Q: What surface of the target does the binder cover?

A: A mostly acidic patch, formed largely by loops, on a glyoxalase/bleomycin resistance protein/dioxygenase from Nitritalea halalkaliphila. The structures and binding effects described here are all computed, and none is measured.

Q: The target sequence is: MKIFIPLLFALLITSLTQAQTQMNTTTPRAAAQIDHIAILVENLPESLSFYQKVFGFPRLEDPFRDEVHAWLGIGHGLSLHLIEDTWTSPTIDKNNHLCFAVSDLQGFIDNLNRLEIGYEDWPGAKKSVTTRPDGIQQIYLQDPNGYWIEVNDSLRP

The starting design, a 92-residue helical minibinder, is: NIINLSMADLEEYQQILEAMEAKAEAMEQARRAGQGGPKEEQIKELKQMAIANKVMIRRIKASNLADTPEAQELIAKLEVLLERLKAQLRAL

A model of the two together, with the target as the first chain:
Amino acid sequence: MKIFIPLLFALLITSLTQAQTQMNTTTPRAAAQIDHIAILVENLPESLSFYQKVFGFPRLEDPFRDEVHAWLGIGHGLSLHLIEDTWTSPTIDKNNHLCFAVSDLQGFIDNLNRLEIGYEDWPGAKKSVTTRPDGIQQIYLQDPNGYWIEVNDSLRP
Amino acid sequence: NIINLSMADLEEYQQILEAMEAKAEAMEQARRAGQGGPKEEQIKELKQMAIANKVMIRRIKASNLADTPEAQELIAKLEVLLERLKAQLRAL
Repeated sequence: MKIFIPLLFALLITSLTQAQTQMNTTTPRAAAQIDHIAILVENLPESLSFYQKVFGFPRLEDPFRDEVHAWLGIGHGLSLHLIEDTWTSPTIDKNNHLCFAVSDLQGFIDNLNRLEIGYEDWPGAKKSVTTRPDGIQQIYLQDPNGYWIEVNDSLRP
Repeated sequence: NIINLSMADLEEYQQILEAMEAKAEAMEQARRAGQGGPKEEQIKELKQMAIANKVMIRRIKASNLADTPEAQELIAKLEVLLERLKAQLRAL
């Protein structure tokens, strides 16, 4: 017959909790992190529709509550800010791009095809995929403003 | 989404259009006379007017009055002014 000692268990649990709390008092040095990305768009309803239909980004409440700002959730508490402007004229080099990771790149591509939205590989071959040297697969597309977007499978299981 | 506009709302938009037309004309005349002022301030004013223009066009097109002759004429005038503002921006 085994004798159970409840008081000894309580003292042990309390001691482990105190030790764990003491180990967690180390404060790491504060570091910068991304908060949001803002881009200028020529036509807000058009760009909003693109990012919602292509990526499924939910519209967030924004503090302006006007017809020229829209905030979209892009995961991890981060946001993409769409700001309507007129005469956005960048010649956009493909090397300057937003990048979004997806868990199912083929499913993402199937949605692009359904929406009749073009994509290409890194060299520019239409409807083709680039495999990076690290094995990640990627495609490139442009938003309605001509901004380049990489989409890759770095979140694949 | 249908925006509910009245004919009084269209008249207010017409008044805003006329004020912007006058401002755009004055800015062009000042620039031709070498009196345009700081380029950055001109760009800011032109962009603000262009955005207001685009917002009014979208609201009228999404409204209950979109297919009326009054709304169509106002949209056409707003589109002409928008292209004039864009031309001024390209010239700066």

How do they meet?

A: Mainly through the binder's second helix. Its K47, K54, R58 and R59 form salt bridges with the target's acidic side chains, while its A50, I51 and V55 lie against the surface. From the third helix, K86 and L89 reach the target's T86, and K86 also pairs with the target's E42.

Q: What happens with R to H at position 58, in the second helix?

A: The substitution is predicted to destabilize the complex. In the template, the best design so far, R58 rests on the target's P45, hydrogen bonds to the backbone of E67 and forms a salt bridge with E84. Histidine is shorter and mostly uncharged, so it probably cannot span these partners. The candidate has no reliable placement on the target, and the template stays.

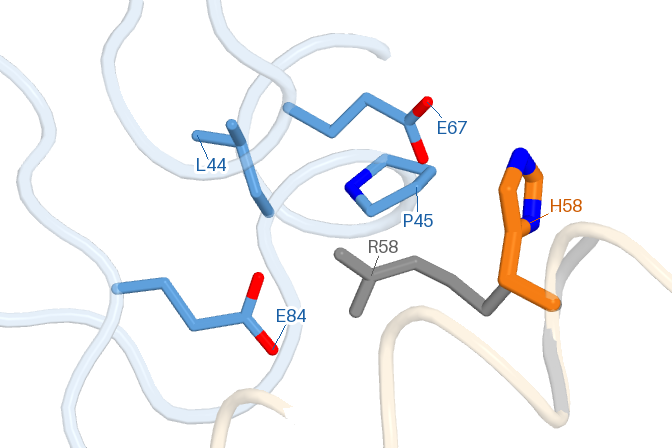
R to H at position 58, overlaid on the template's pose, with the old side chain gray, the new one orange and the target's L44, P45, E67 and E84 blue. Dashes in these pictures mark polar contacts in a single prediction; the description keeps to bonds found in a majority of the models.

Q: And R to K at position 90, in the third helix?

A: Predicted affinity is essentially unchanged. Neither side chain holds a lasting contact with the target, and both are positive. The binder's I51 loses touch with the target's D85, at no evident cost. The template keeps R90.

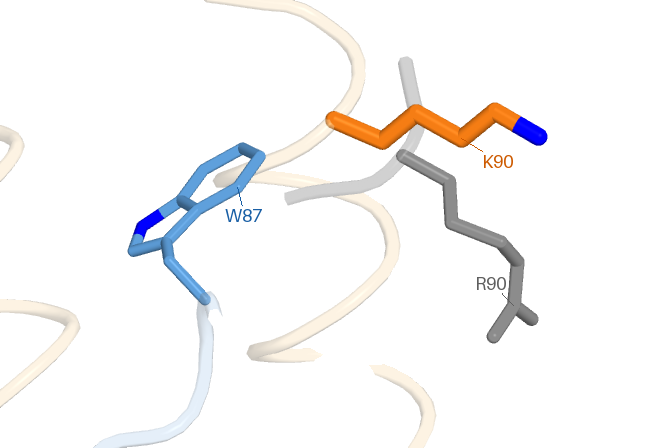
R to K at position 90, shown with the target's W87.

Q: What about A to L at position 50, in the second helix?

A: This candidate comes out behind in the prediction. The binder's A50 sits against the target's T86, whereas with leucine no dependable binding arrangement emerges. A methyl group may be all that fits where the helix approaches this loop. Alanine stays.

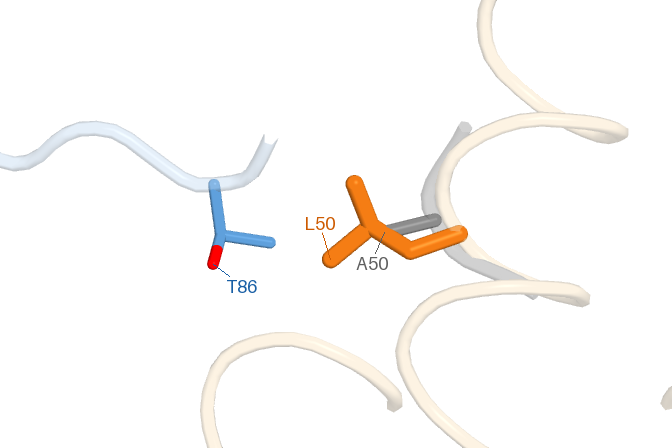
A to L at position 50, shown with the target's T86.

Q: How does L to H at position 89, in the third helix, fare?

A: Predicted affinity rises sharply. L89 touches the target's T86, but H89 lies against W87, and the binder shifts so that its L46, K47 and A50 meet that tryptophan too. Histidine's flat ring suits an aromatic neighbor, and covering the large indole plausibly outweighs the loss of the salt bridge between the binder's K86 and the target's E42. This candidate becomes the template.

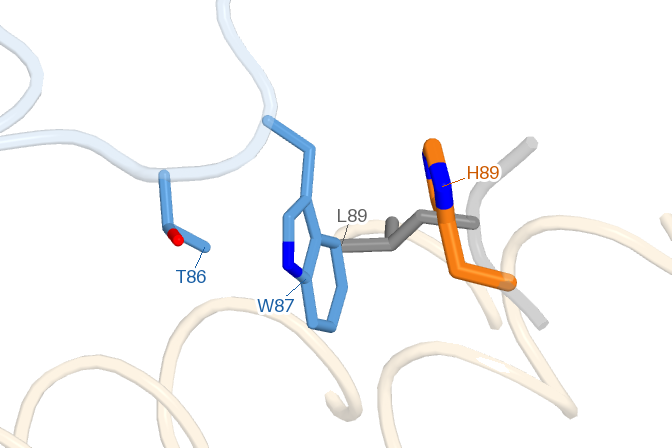
L to H at position 89, shown with the target's T86 and W87.

Q: What of V to T at position 55 together with R to K at position 58, both in the second helix?

A: The pair scores far below the template in the prediction. The binder's V55 leans on the target's E67, and R58 links P45, E67 and E84, but the candidate cannot be placed with confidence. Threonine makes a nonpolar contact more polar, while lysine keeps the charge without arginine's broad hydrogen-bonding group. Either could be responsible, and neither is kept.

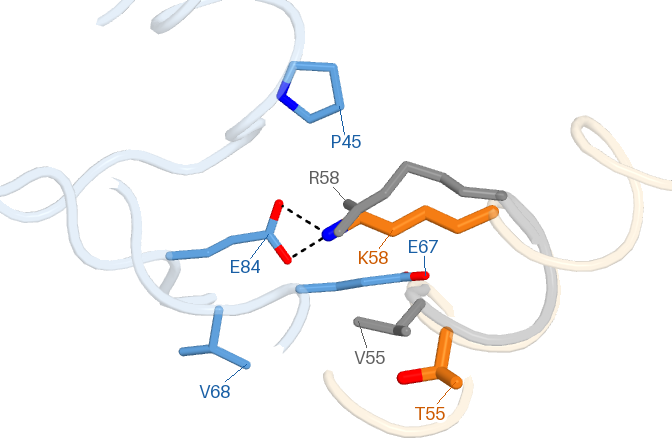
V to T at position 55 and R to K at position 58, shown with the target's P45, E67, V68 and E84.

Q: Staying in that helix, what about K to Y at position 54 with V to K at position 55?

A: Together they are predicted to destabilize the complex severely. The template's K54 forms salt bridges with the target's E42 and E84, and hydrogen bonds to T86 and the backbones of E42 and D85. Tyrosine removes the charge from that pocket, and lysine replaces the compact valine beside the target's E67. No trustworthy pose results. The lost charge is a plausible cause, though the effects cannot be separated, and both substitutions are dropped.

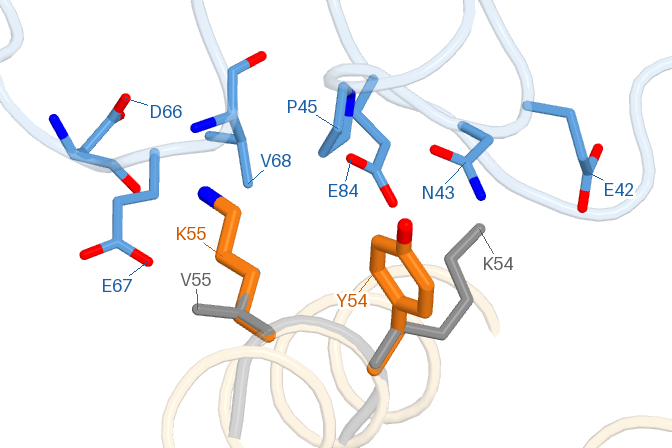
K to Y at position 54 and V to K at position 55, overlaid on the template's pose, with the target's E42, D66, E67, V68 and E84 among the residues drawn.

Q: And K to N at position 47 with I to L at position 51, also in the second helix?

A: This candidate comes out ahead in the prediction. N47 gives up lysine's salt bridge with the target's D85, keeps the contact with W87 and the hydrogen bond to the T86 backbone, and adds one to the T86 side chain. At position 51, isoleucine touches the target's D85 and T86, whereas leucine reaches V68 and E84, gaining a nonpolar partner in the valine.

Elsewhere, the binder's A50 regains the target's T86, its L85 leaves W87, and its K54 loses the E42 salt bridge and the bond to the D85 backbone. A closer local fit seems to outweigh those losses, though this comparison cannot divide the credit. Both substitutions enter the template.

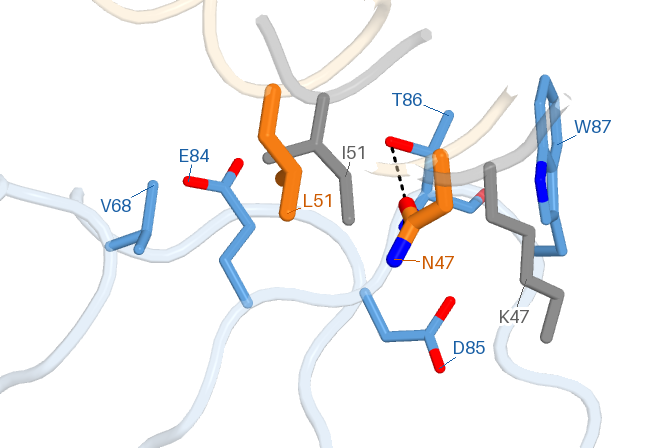
K to N at position 47 and I to L at position 51, shown with the target's V68, E84, D85, T86 and W87.

Q: What does R to M at position 58 do?

A: Predicted affinity falls steeply, and no convincing pose remains. Methionine is long enough that it might still cover the target's P45, but it cannot replace arginine's salt bridge with E84 or its hydrogen bond to the E67 backbone. Taken with the histidine and lysine candidates, this suggests the site wants reach, charge and hydrogen-bond donors together. R58 stays.

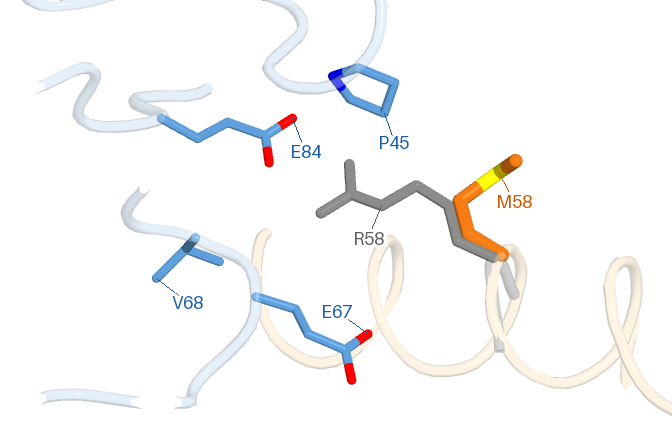
R to M at position 58, overlaid on the template's pose, with the target's P45, E67, V68 and E84.

Q: And L to M at position 51?

A: The candidate scores far below the template in the prediction. Methionine touches the target's V68 and E84 just as leucine does, and the binder's K54 adds a contact with T86, so the contacts do not explain the drop. Leucine's branched, less flexible shape may simply fit better, and it is retained.

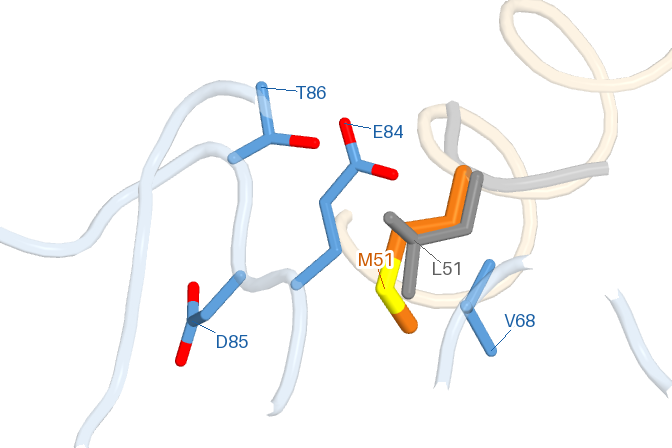
L to M at position 51, shown with the target's V68, E84, D85 and T86.

Q: What about I to A at position 43, earlier in the second helix?

A: It is predicted to stabilize the complex. Both residues hydrogen bond to the target's W87 through their own backbone, so the contacts offer no explanation. Alanine favors helices and takes less room, which might help this stretch settle beside the tryptophan. A43 joins the template.

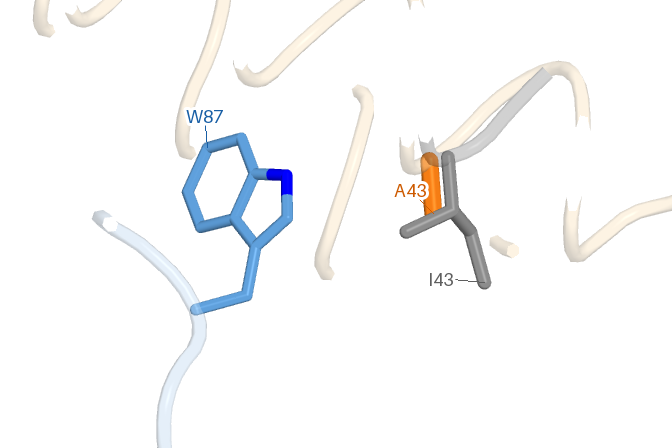
I to A at position 43, shown with the target's W87.

Q: How about R to A at position 59, farther along that helix?

A: Predicted affinity falls. R59 lies along the target's E67 and forms a salt bridge with it. Alanine loses both interactions and instead touches the target's I3, while the binder's K54 picks up a contact with T86. These apparently do not make up for the charge pair, so the template keeps R59.

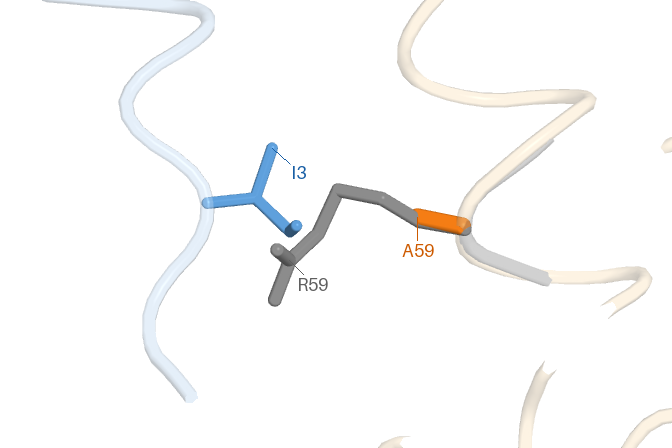
R to A at position 59, with the template laid onto the candidate's pose and the target's I3 drawn.

Q: And Q to K at position 15, in the first helix?

A: The candidate comes out level in the prediction. Neither residue makes a persistent contact with the target, so the added positive charge is probably too remote from the acidic patch to matter. Q15 remains.

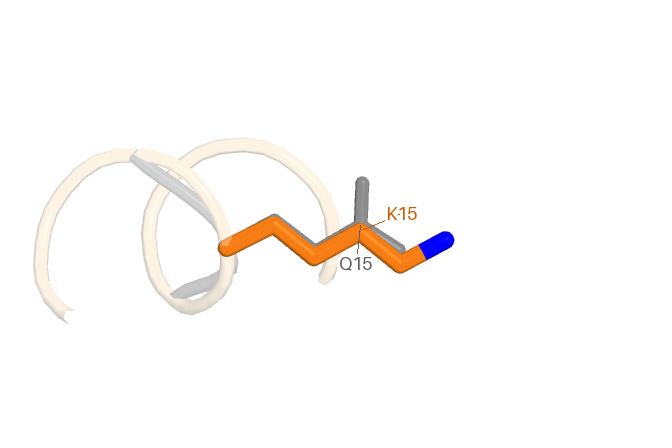
Q to K at position 15, with the template laid onto the candidate's pose and no target residue near enough to draw.

Q: What happens with L to T at position 51?

A: It is predicted to destabilize the complex greatly. Threonine still touches the target's V68 and E84, and adds hydrogen bonds with T86. The binder's N47 trades its bond to the T86 side chain for bonds to D85 and the W87 backbone, and its A43 loses the bond to W87. The new polar contacts seem a poor exchange for leucine's nonpolar bulk and the arrangement it supports. L51 stays.

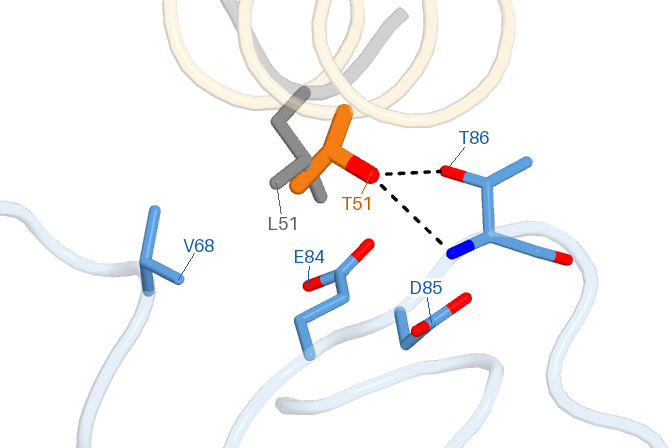
L to T at position 51, shown with the target's V68, E84, D85 and T86.

Q: And N to K at position 47, restoring the starting residue?

A: This comes out far behind in the prediction. Lysine recovers the salt bridge with the target's D85 and still touches W87, but asparagine's hydrogen bonds to T86 disappear. The binder shifts: its K54 regains the E42 salt bridge and the D85 backbone bond, its L85 returns to W87, and its A43 lets go of that tryptophan. In this template, a short amide gripping the loop appears to be worth more than added charge pairs, so N47 is kept.

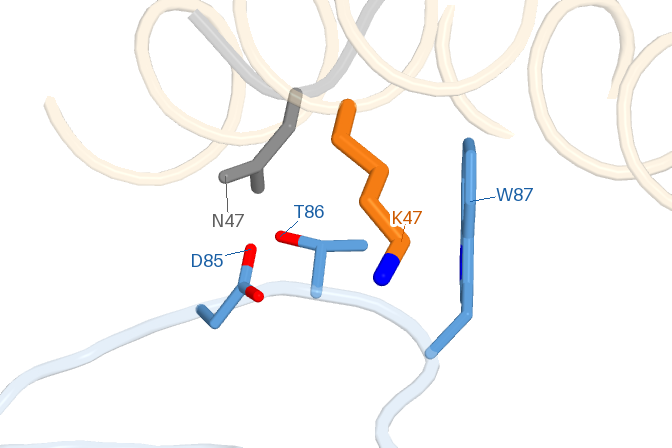
N to K at position 47, shown with the target's D85, T86 and W87.

Q: What about A to Y at position 50 with L to V at position 51?

A: Predicted affinity drops a long way. The template's A50 nestles against the target's T86 and W87, and its L51 reaches V68 and E84, but the candidate finds no credible pose. Tyrosine may crowd the loop, as leucine may at position 50, and valine may be too short. The blame cannot be assigned to either alone, and neither is adopted.

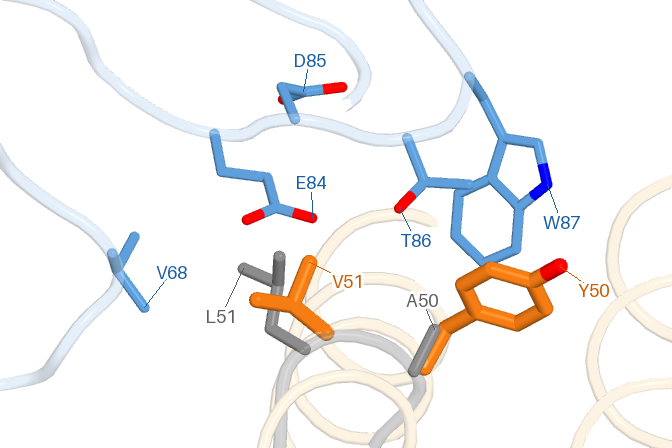
A to Y at position 50 and L to V at position 51, shown with the target's V68, E84, D85, T86 and W87.

Q: Which design is best overall?

A: The one carrying I to A at position 43, K to N at position 47, I to L at position 51 and L to H at position 89. It scores far above the starting design in the prediction, and its interface is modelled with confidence.

Its sequence is: NIINLSMADLEEYQQILEAMEAKAEAMEQARRAGQGGPKEEQAKELNQMALANKVMIRRIKASNLADTPEAQELIAKLEVLLERLKAQHRAL

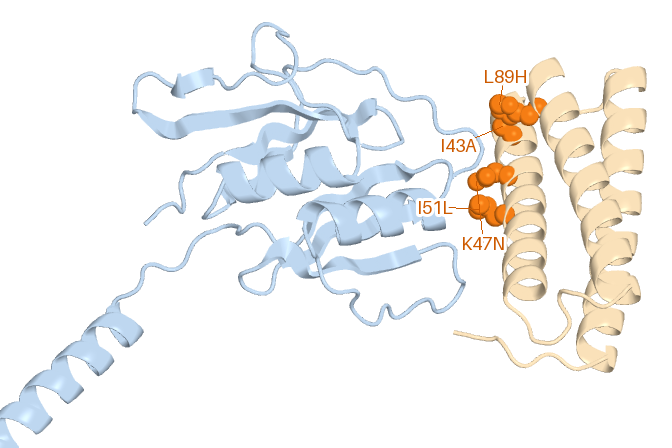
The final complex, with the target pale blue, the binder pale orange and the side chains that differ from the start as orange spheres.

Q: What does this target want from a binder?

A: The predictions favor long, positive side chains facing the acidic patch: the binder's K54 and R58 at the target's E84, and R59 at E67. The binder's V55 also rests on E67, though it and K54 are only changed in paired substitutions. Around the target's T86 and W87, the predictions favor a close fit, with alanine at binder positions 43 and 50, asparagine's amide at 47 and histidine's ring at 89, supported by L46 and K86. Leucine is preferred at binder position 51, against the target's V68 and E84.

They argue against replacing R58 or R59, adding bulk at 50, putting methionine or threonine at 51, or trading N47's hydrogen bonds for a salt bridge. The substitutions at binder positions 15 and 90, which lack stable target contacts, make little predicted difference.